# Nanobody swaps against a bacterial acyl carrier protein

Target, bacterial acyl carrier protein: MIFEKVREILAKELNIPADEITMDSNFSDDLGIDSLDLVQLVMELEEAFDITIDDAESIKTVKDAVNYVEAKTA

Starting binder, a nanobody numbered sequentially along its chain: EVQLVESGGGLVQPGGSLRLSCAASGFTSEDSADSWVRQAPGKGLEWVSYIRIRTGSTNYADSVKGRFTISRDNSKNTLYLQMNSLRAEDTASYYCARLPGFFSGEDVWGQGTLVTVSS

Every structure and binding outcome here comes from prediction, and none from measurement.

## Trial 1: G to L at position 101, F to I at position 102

These CDR3 swaps are predicted to be deleterious compared with the starting design, our baseline. Originally, G101 grazes the target's M43 and E44, while F102 rests against its I9, K12 and E44 and makes a backbone hydrogen bond to E44. The model cannot place the variant reliably, so no new contacts explain the loss. Both swaps are dropped.

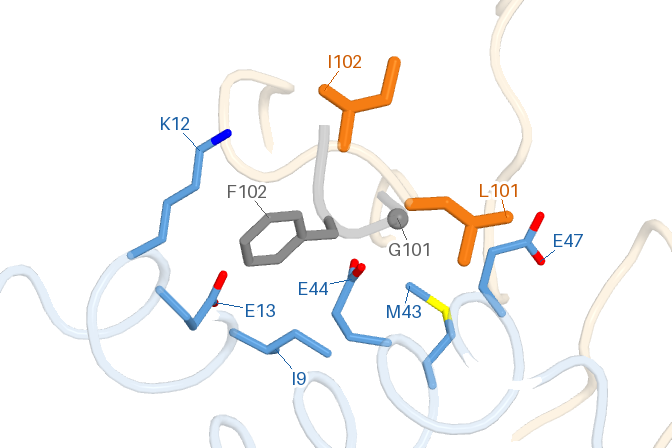
G to L at position 101 and F to I at position 102, laid onto the baseline pose, with old side chains gray, new ones orange, and target residues including I9, K12, M43 and E44 blue. Throughout, dashed lines are the polar contacts of just the one model drawn; the text counts only contacts that most of the models share.

## Trial 2: G to L at position 101

Alone, this swap is predicted to be neutral. Leucine supplies the side chain glycine lacks and lies against the target's M43 and E47. Nearby, the binder's F103 gains contact with target E13, while F102 loses target I9. Since leucine is tolerated, the loss in trial 1 probably comes from I102, alone or in combination. The baseline stays.

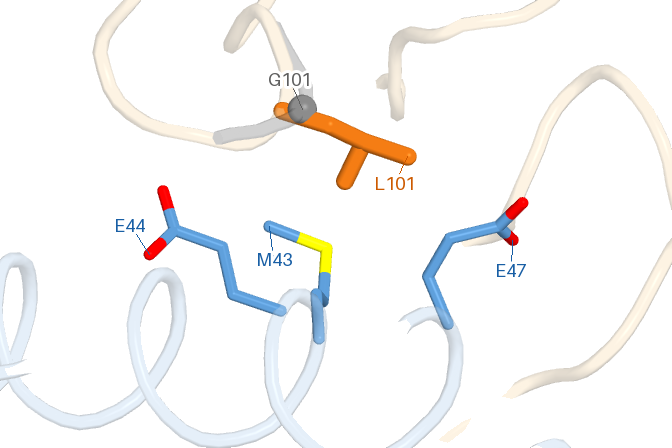
G to L at position 101, beside target M43, E44 and E47.

## Trial 3: S to Y at position 57, G to Y at position 101, F to N at position 102

Predicted binding is about the same. In CDR2, Y57 leans on the target's T52, which serine only grazed, and hydrogen-bonds to the backbone of target I53. Y101 meets target E47 and forms a backbone-to-backbone hydrogen bond with E44. However, N102 retains only faint contacts, and the binder's W47 loses its backbone hydrogen bond to target S35. Gains and losses may cancel, and nothing is kept.

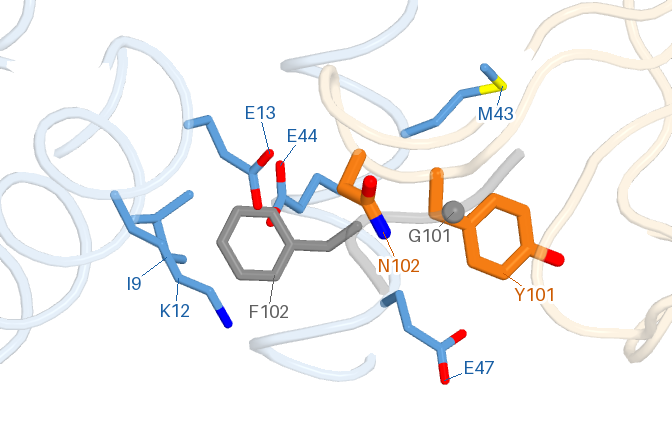
G to Y at position 101 and F to N at position 102, with target K12, E13, M43, E44 and E47.

## Trial 4: D to H at position 31

The model finds this CDR1 variant no more or less likely to bind. D31 sits near the target's E47, pairing like charges. Histidine removes that repulsion but finds no lasting contact, and the binder's Y50 loses target V42. The repulsion seems a minor cost, and D31 remains.

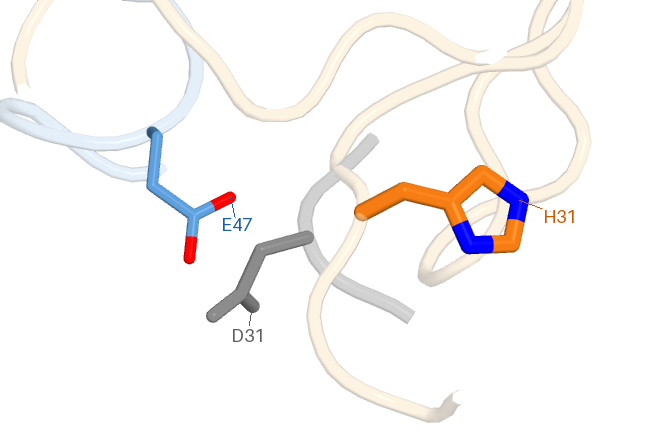
D to H at position 31, with target E47.

## Trial 5: Y to M at position 50, L to F at position 99

Predicted affinity is essentially unchanged. In CDR2, Y50 covers the target's V39 and V42 and hydrogen-bonds to E46. Methionine gives up that bond and contacts V42 and M43. In CDR3, F99 keeps leucine's contact with target V39 and trades Q40 for M43. This nonpolar stretch of helix appears to accept several hydrophobic shapes. Neither swap is retained.

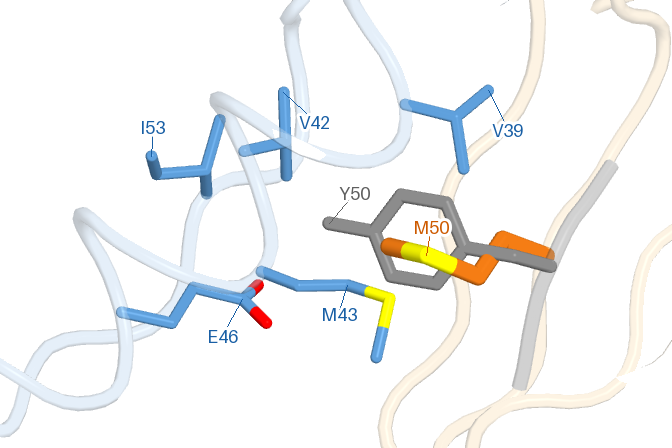
Y to M at position 50, near target V39, V42, M43 and E46.

## Trial 6: Y to P at position 50, L to T at position 99, F to W at position 102

Together, these swaps are predicted to impair binding. All replace residues that touch the target, and no dependable complex emerges. Proline could distort the strand carrying position 50, threonine offers target V39 less nonpolar surface, and tryptophan needs more room. The causes cannot be separated, and the baseline holds.

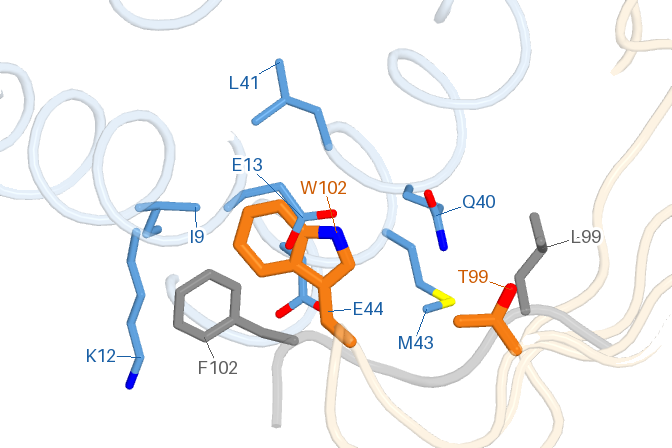
L to T at position 99 and F to W at position 102, laid onto the baseline pose near target K12, Q40, M43 and E44.

## Trial 7: A to F at position 33, N to Y at position 59

The predicted effect is neutral, although the binder shifts on the target. In CDR1, F33 extends alanine's contact with target M43 to E46 and E47. In CDR2, Y59 gives up asparagine's hydrogen bond to the target's I53 backbone and its contact with D54, and merely brushes V39. The binder's R52 gains a salt bridge to target D50, while W47 leaves target S35. The added bulk seems to rearrange the interface without improving it, and neither swap is kept.

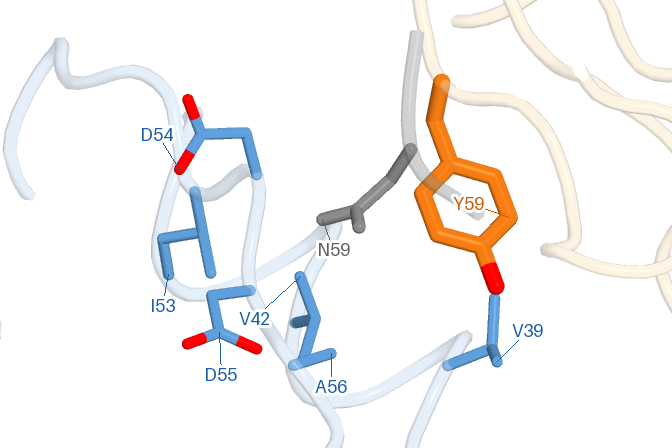
N to Y at position 59, with target V39, I53 and D54.

## Trial 8: N to P at position 59, L to F at position 99

This variant is less likely to bind, by the model, and its placement is uncertain. F99 was tolerated alongside M50 in trial 5, so suspicion falls on proline, which restricts the backbone and cannot reproduce N59's hydrogen bond to target I53. Proline is not tested alone, so this remains an inference. Both swaps are discarded.

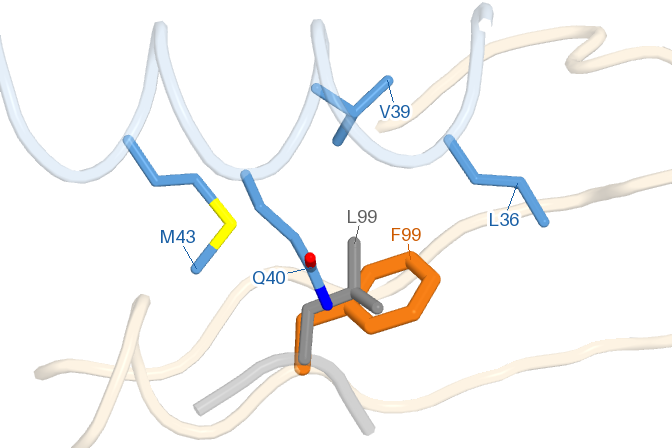
L to F at position 99, with target L36, V39, Q40 and M43.

## Trial 9: Y to F at position 50, F to H at position 102

Predicted binding is stronger. Without the hydroxyl, F50 loses the hydrogen bond to target E46, but it keeps V39 and V42 and adds A56, all nonpolar partners that suit its ring. H102 leaves phenylalanine's contacts with target I9, K12 and E44 and makes a backbone hydrogen bond to Q40. The binder's N59 also reaches target A56, and F103 reaches E13. Either swap could be responsible, and both enter the new baseline.

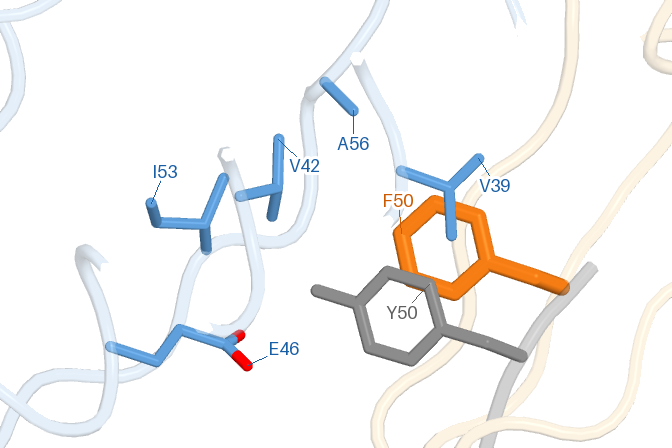
Y to F at position 50, with target V39, V42, E46 and A56.

## Trial 10: L to E at position 99

This swap leaves predicted affinity about level. Glutamate keeps leucine's contact with target V39 and adds L36. A negative charge might seem unsuited to an acidic target, but the side chain's methylene groups can lie against nonpolar residues, which may explain the tolerance. The baseline keeps L99.

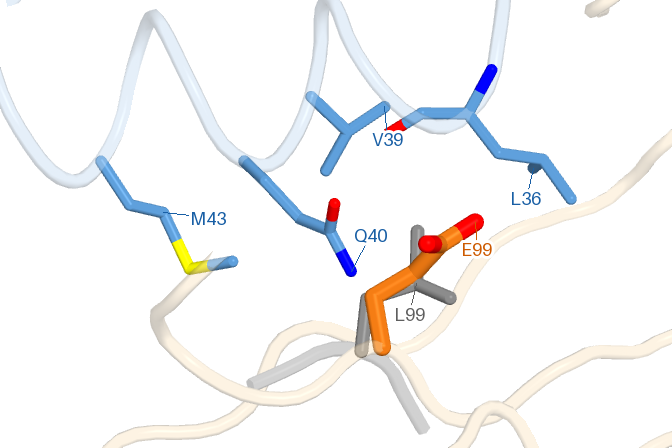
L to E at position 99, near target L36 and V39.

## Trial 11: R to I at position 52, L to E at position 99, G to H at position 101

The combination is predicted to be beneficial. In CDR2, I52 gives up arginine's salt bridges to the target's E46 and E47 and settles against the hydrophobic V42 and M43. The acids find other partners: the binder's T55 and S57 hydrogen-bond to E46, and H101 to E47. H101 also lies against target M43 and E44, which glycine hardly reached, while E99 stays on V39.

Because E99 was neutral alone, the gain plausibly comes from I52, H101 or the combination. Salt bridges are evidently replaceable here, despite the target's acidity. All three swaps are carried forward.

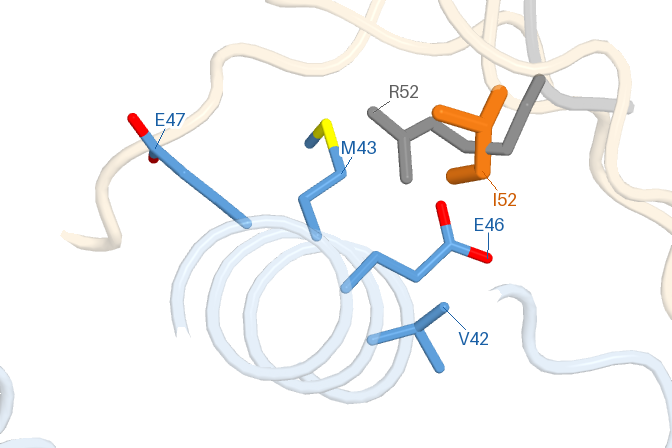
R to I at position 52, with target V42, M43, E46 and E47.

## Trial 12: S to Y at position 32, F to G at position 103

By the model, this variant is more likely to bind. In CDR1, Y32 only skims target M43, as serine did. In CDR3, G103 abandons phenylalanine's contacts with target E13, I33, D37, Q40 and L41. Elsewhere, the binder's W47, T55 and E99 gain contact with target E57, E46 and L36, respectively. Contacts at the swapped positions do not explain the gain, though glycine may let the loop settle more easily. Both swaps join the baseline.

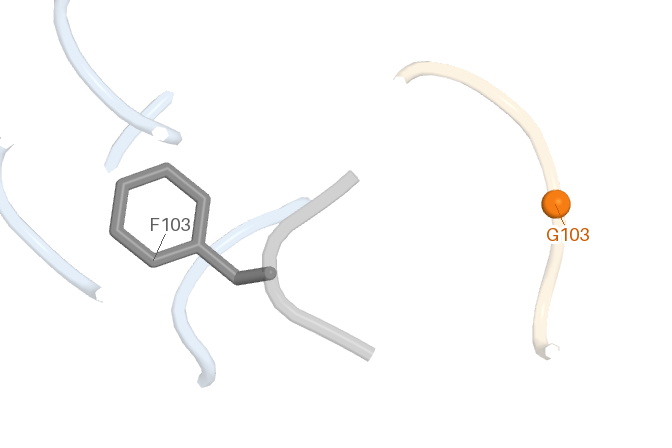
F to G at position 103, with the old binder laid onto the new pose and no target residue near enough to draw.

## Trial 13: H to L at position 101

Predicted affinity is much higher. Histidine contacted the target's M43 and E47 and made a backbone hydrogen bond to Q40. Leucine loses that bond but rests against M43, E44 and E47, probably fitting the methionine and the glutamates' nonpolar stems better. The binder's W47 and D62 gain backbone hydrogen bonds to target S35 and E57, and I52 reaches E46.

In trial 2, leucine was no better than glycine. Both the residue replaced and its neighbors now differ, so its value may depend on context. L101 enters the baseline.

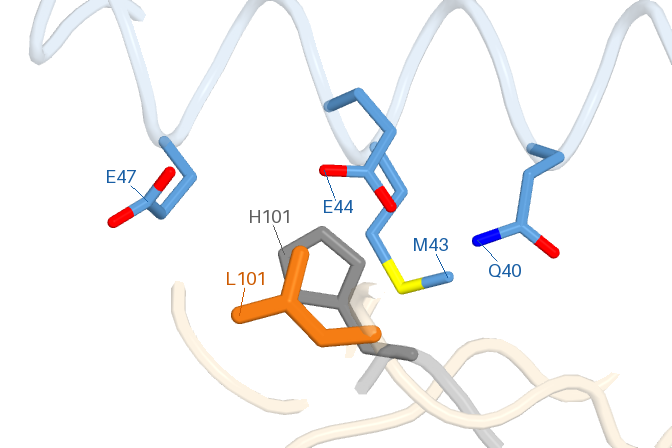
H to L at position 101, with target Q40, M43, E44 and E47.

## Trial 14: T to G at position 55, N to F at position 59, D to T at position 107

Predicted binding is far weaker. G55 loses threonine's hydrogen bond to target E46. F59 contacts target A56 and E57 but cannot make asparagine's hydrogen bonds to the backbone of I53, D55 and A56. In CDR3, T107 loses aspartate's contact with target L36, and the binder's W47 loses several contacts too. The missing CDR2 hydrogen bonds are a plausible cause, but no swap is isolated. The baseline stands.

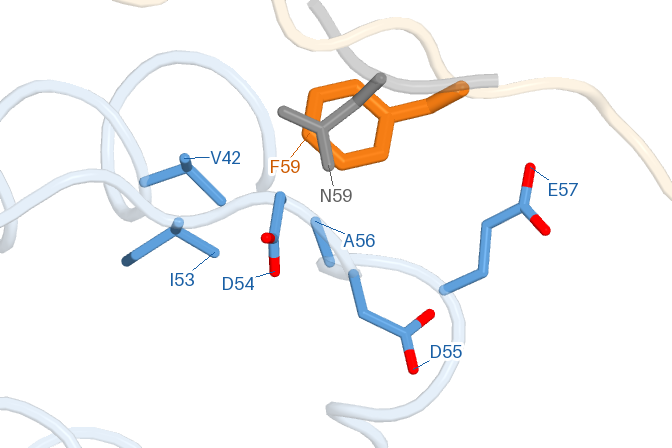
N to F at position 59, beside target I53, D54, D55, A56 and E57.

## Trial 15: Y to R at position 32, S to G at position 35, R to S at position 54

These swaps are predicted to be strongly deleterious. R32 skims target M43 as tyrosine did. The binder's G35, in CDR1, loses faint contacts with target L36 and V39, and S54, in CDR2, loses faint ones with E47 and D50. Such small changes hardly explain the drop. The effect may be indirect, since the binder's W47 loses its hydrogen bond to target S35 and its contact with L38, and F50 loses A56. No swap is kept.

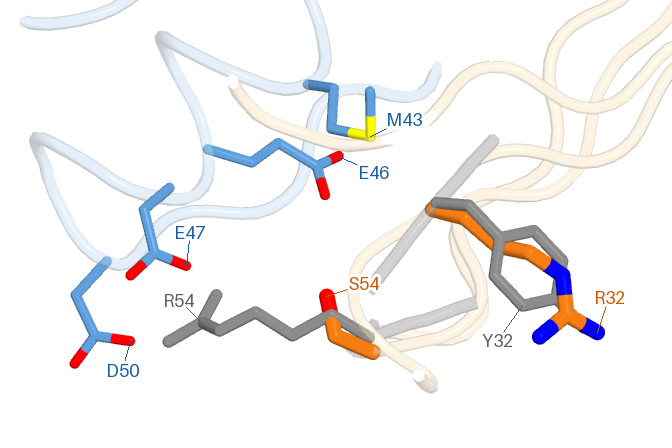
Y to R at position 32 and R to S at position 54, with target M43, E47 and D50.

## Trial 16: A to K at position 33, T to A at position 55, S to Y at position 104

The model rates this variant far less likely to bind and finds no reliable placement for it. In the baseline, A33 touches target M43, T55 hydrogen-bonds to E46, and CDR3's S104 hydrogen-bonds to the backbone of E13. Lysine would bring charge to a hydrophobic contact, alanine lacks the hydroxyl, and tyrosine may be too long to replace serine. Any could contribute, and all are dropped.

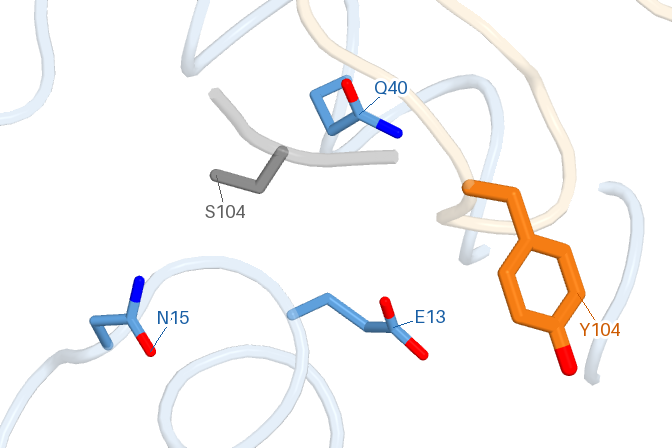
S to Y at position 104, laid onto the baseline pose near target E13, N15 and Q40.

## The final design

The best design comes from trial 13, with a confidently modelled interface and far stronger predicted binding than the start. It carries Y32, F50, I52, E99, L101, H102 and G103.

Final sequence: EVQLVESGGGLVQPGGSLRLSCAASGFTSEDYADSWVRQAPGKGLEWVSFIIIRTGSTNYADSVKGRFTISRDNSKNTLYLQMNSLRAEDTASYYCAREPLHGSGEDVWGQGTLVTVSS

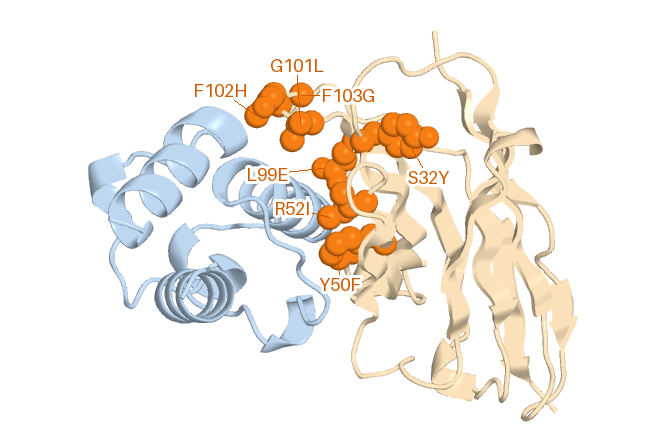
The whole final complex, with the target pale blue, the binder pale orange and side chains that differ from the start as orange spheres.

## What this target wants from a binder

The predictions favor nonpolar cover for the target's V39, V42, M43 and A56, supplied by the binder's A33, F50, I52 and L101. Leucine at 101 has the clearest support, as a large single-swap gain over histidine. Framework W47 meets target S35, L38 and A56, while A97, E99, D107 and W109 gather around target L36.

Around this core, the predictions favor compact hydrogen-bonding side chains: the binder's T55 and S57 for target E46, N59 for the backbone of the loop at I53, H102 for E13 and E44, and S104 for the E13 backbone. Framework K65 adds a salt bridge to target D55, but position 52 needs no positive charge, and position 103 needs no side chain.

The predictions disfavor variants with proline at binder position 50 or 59, isoleucine at 102, lysine at 33, or no hydroxyl at 55, as well as the joint change at 32, 35 and 54. Each warning comes from combined swaps, so individual blame remains uncertain.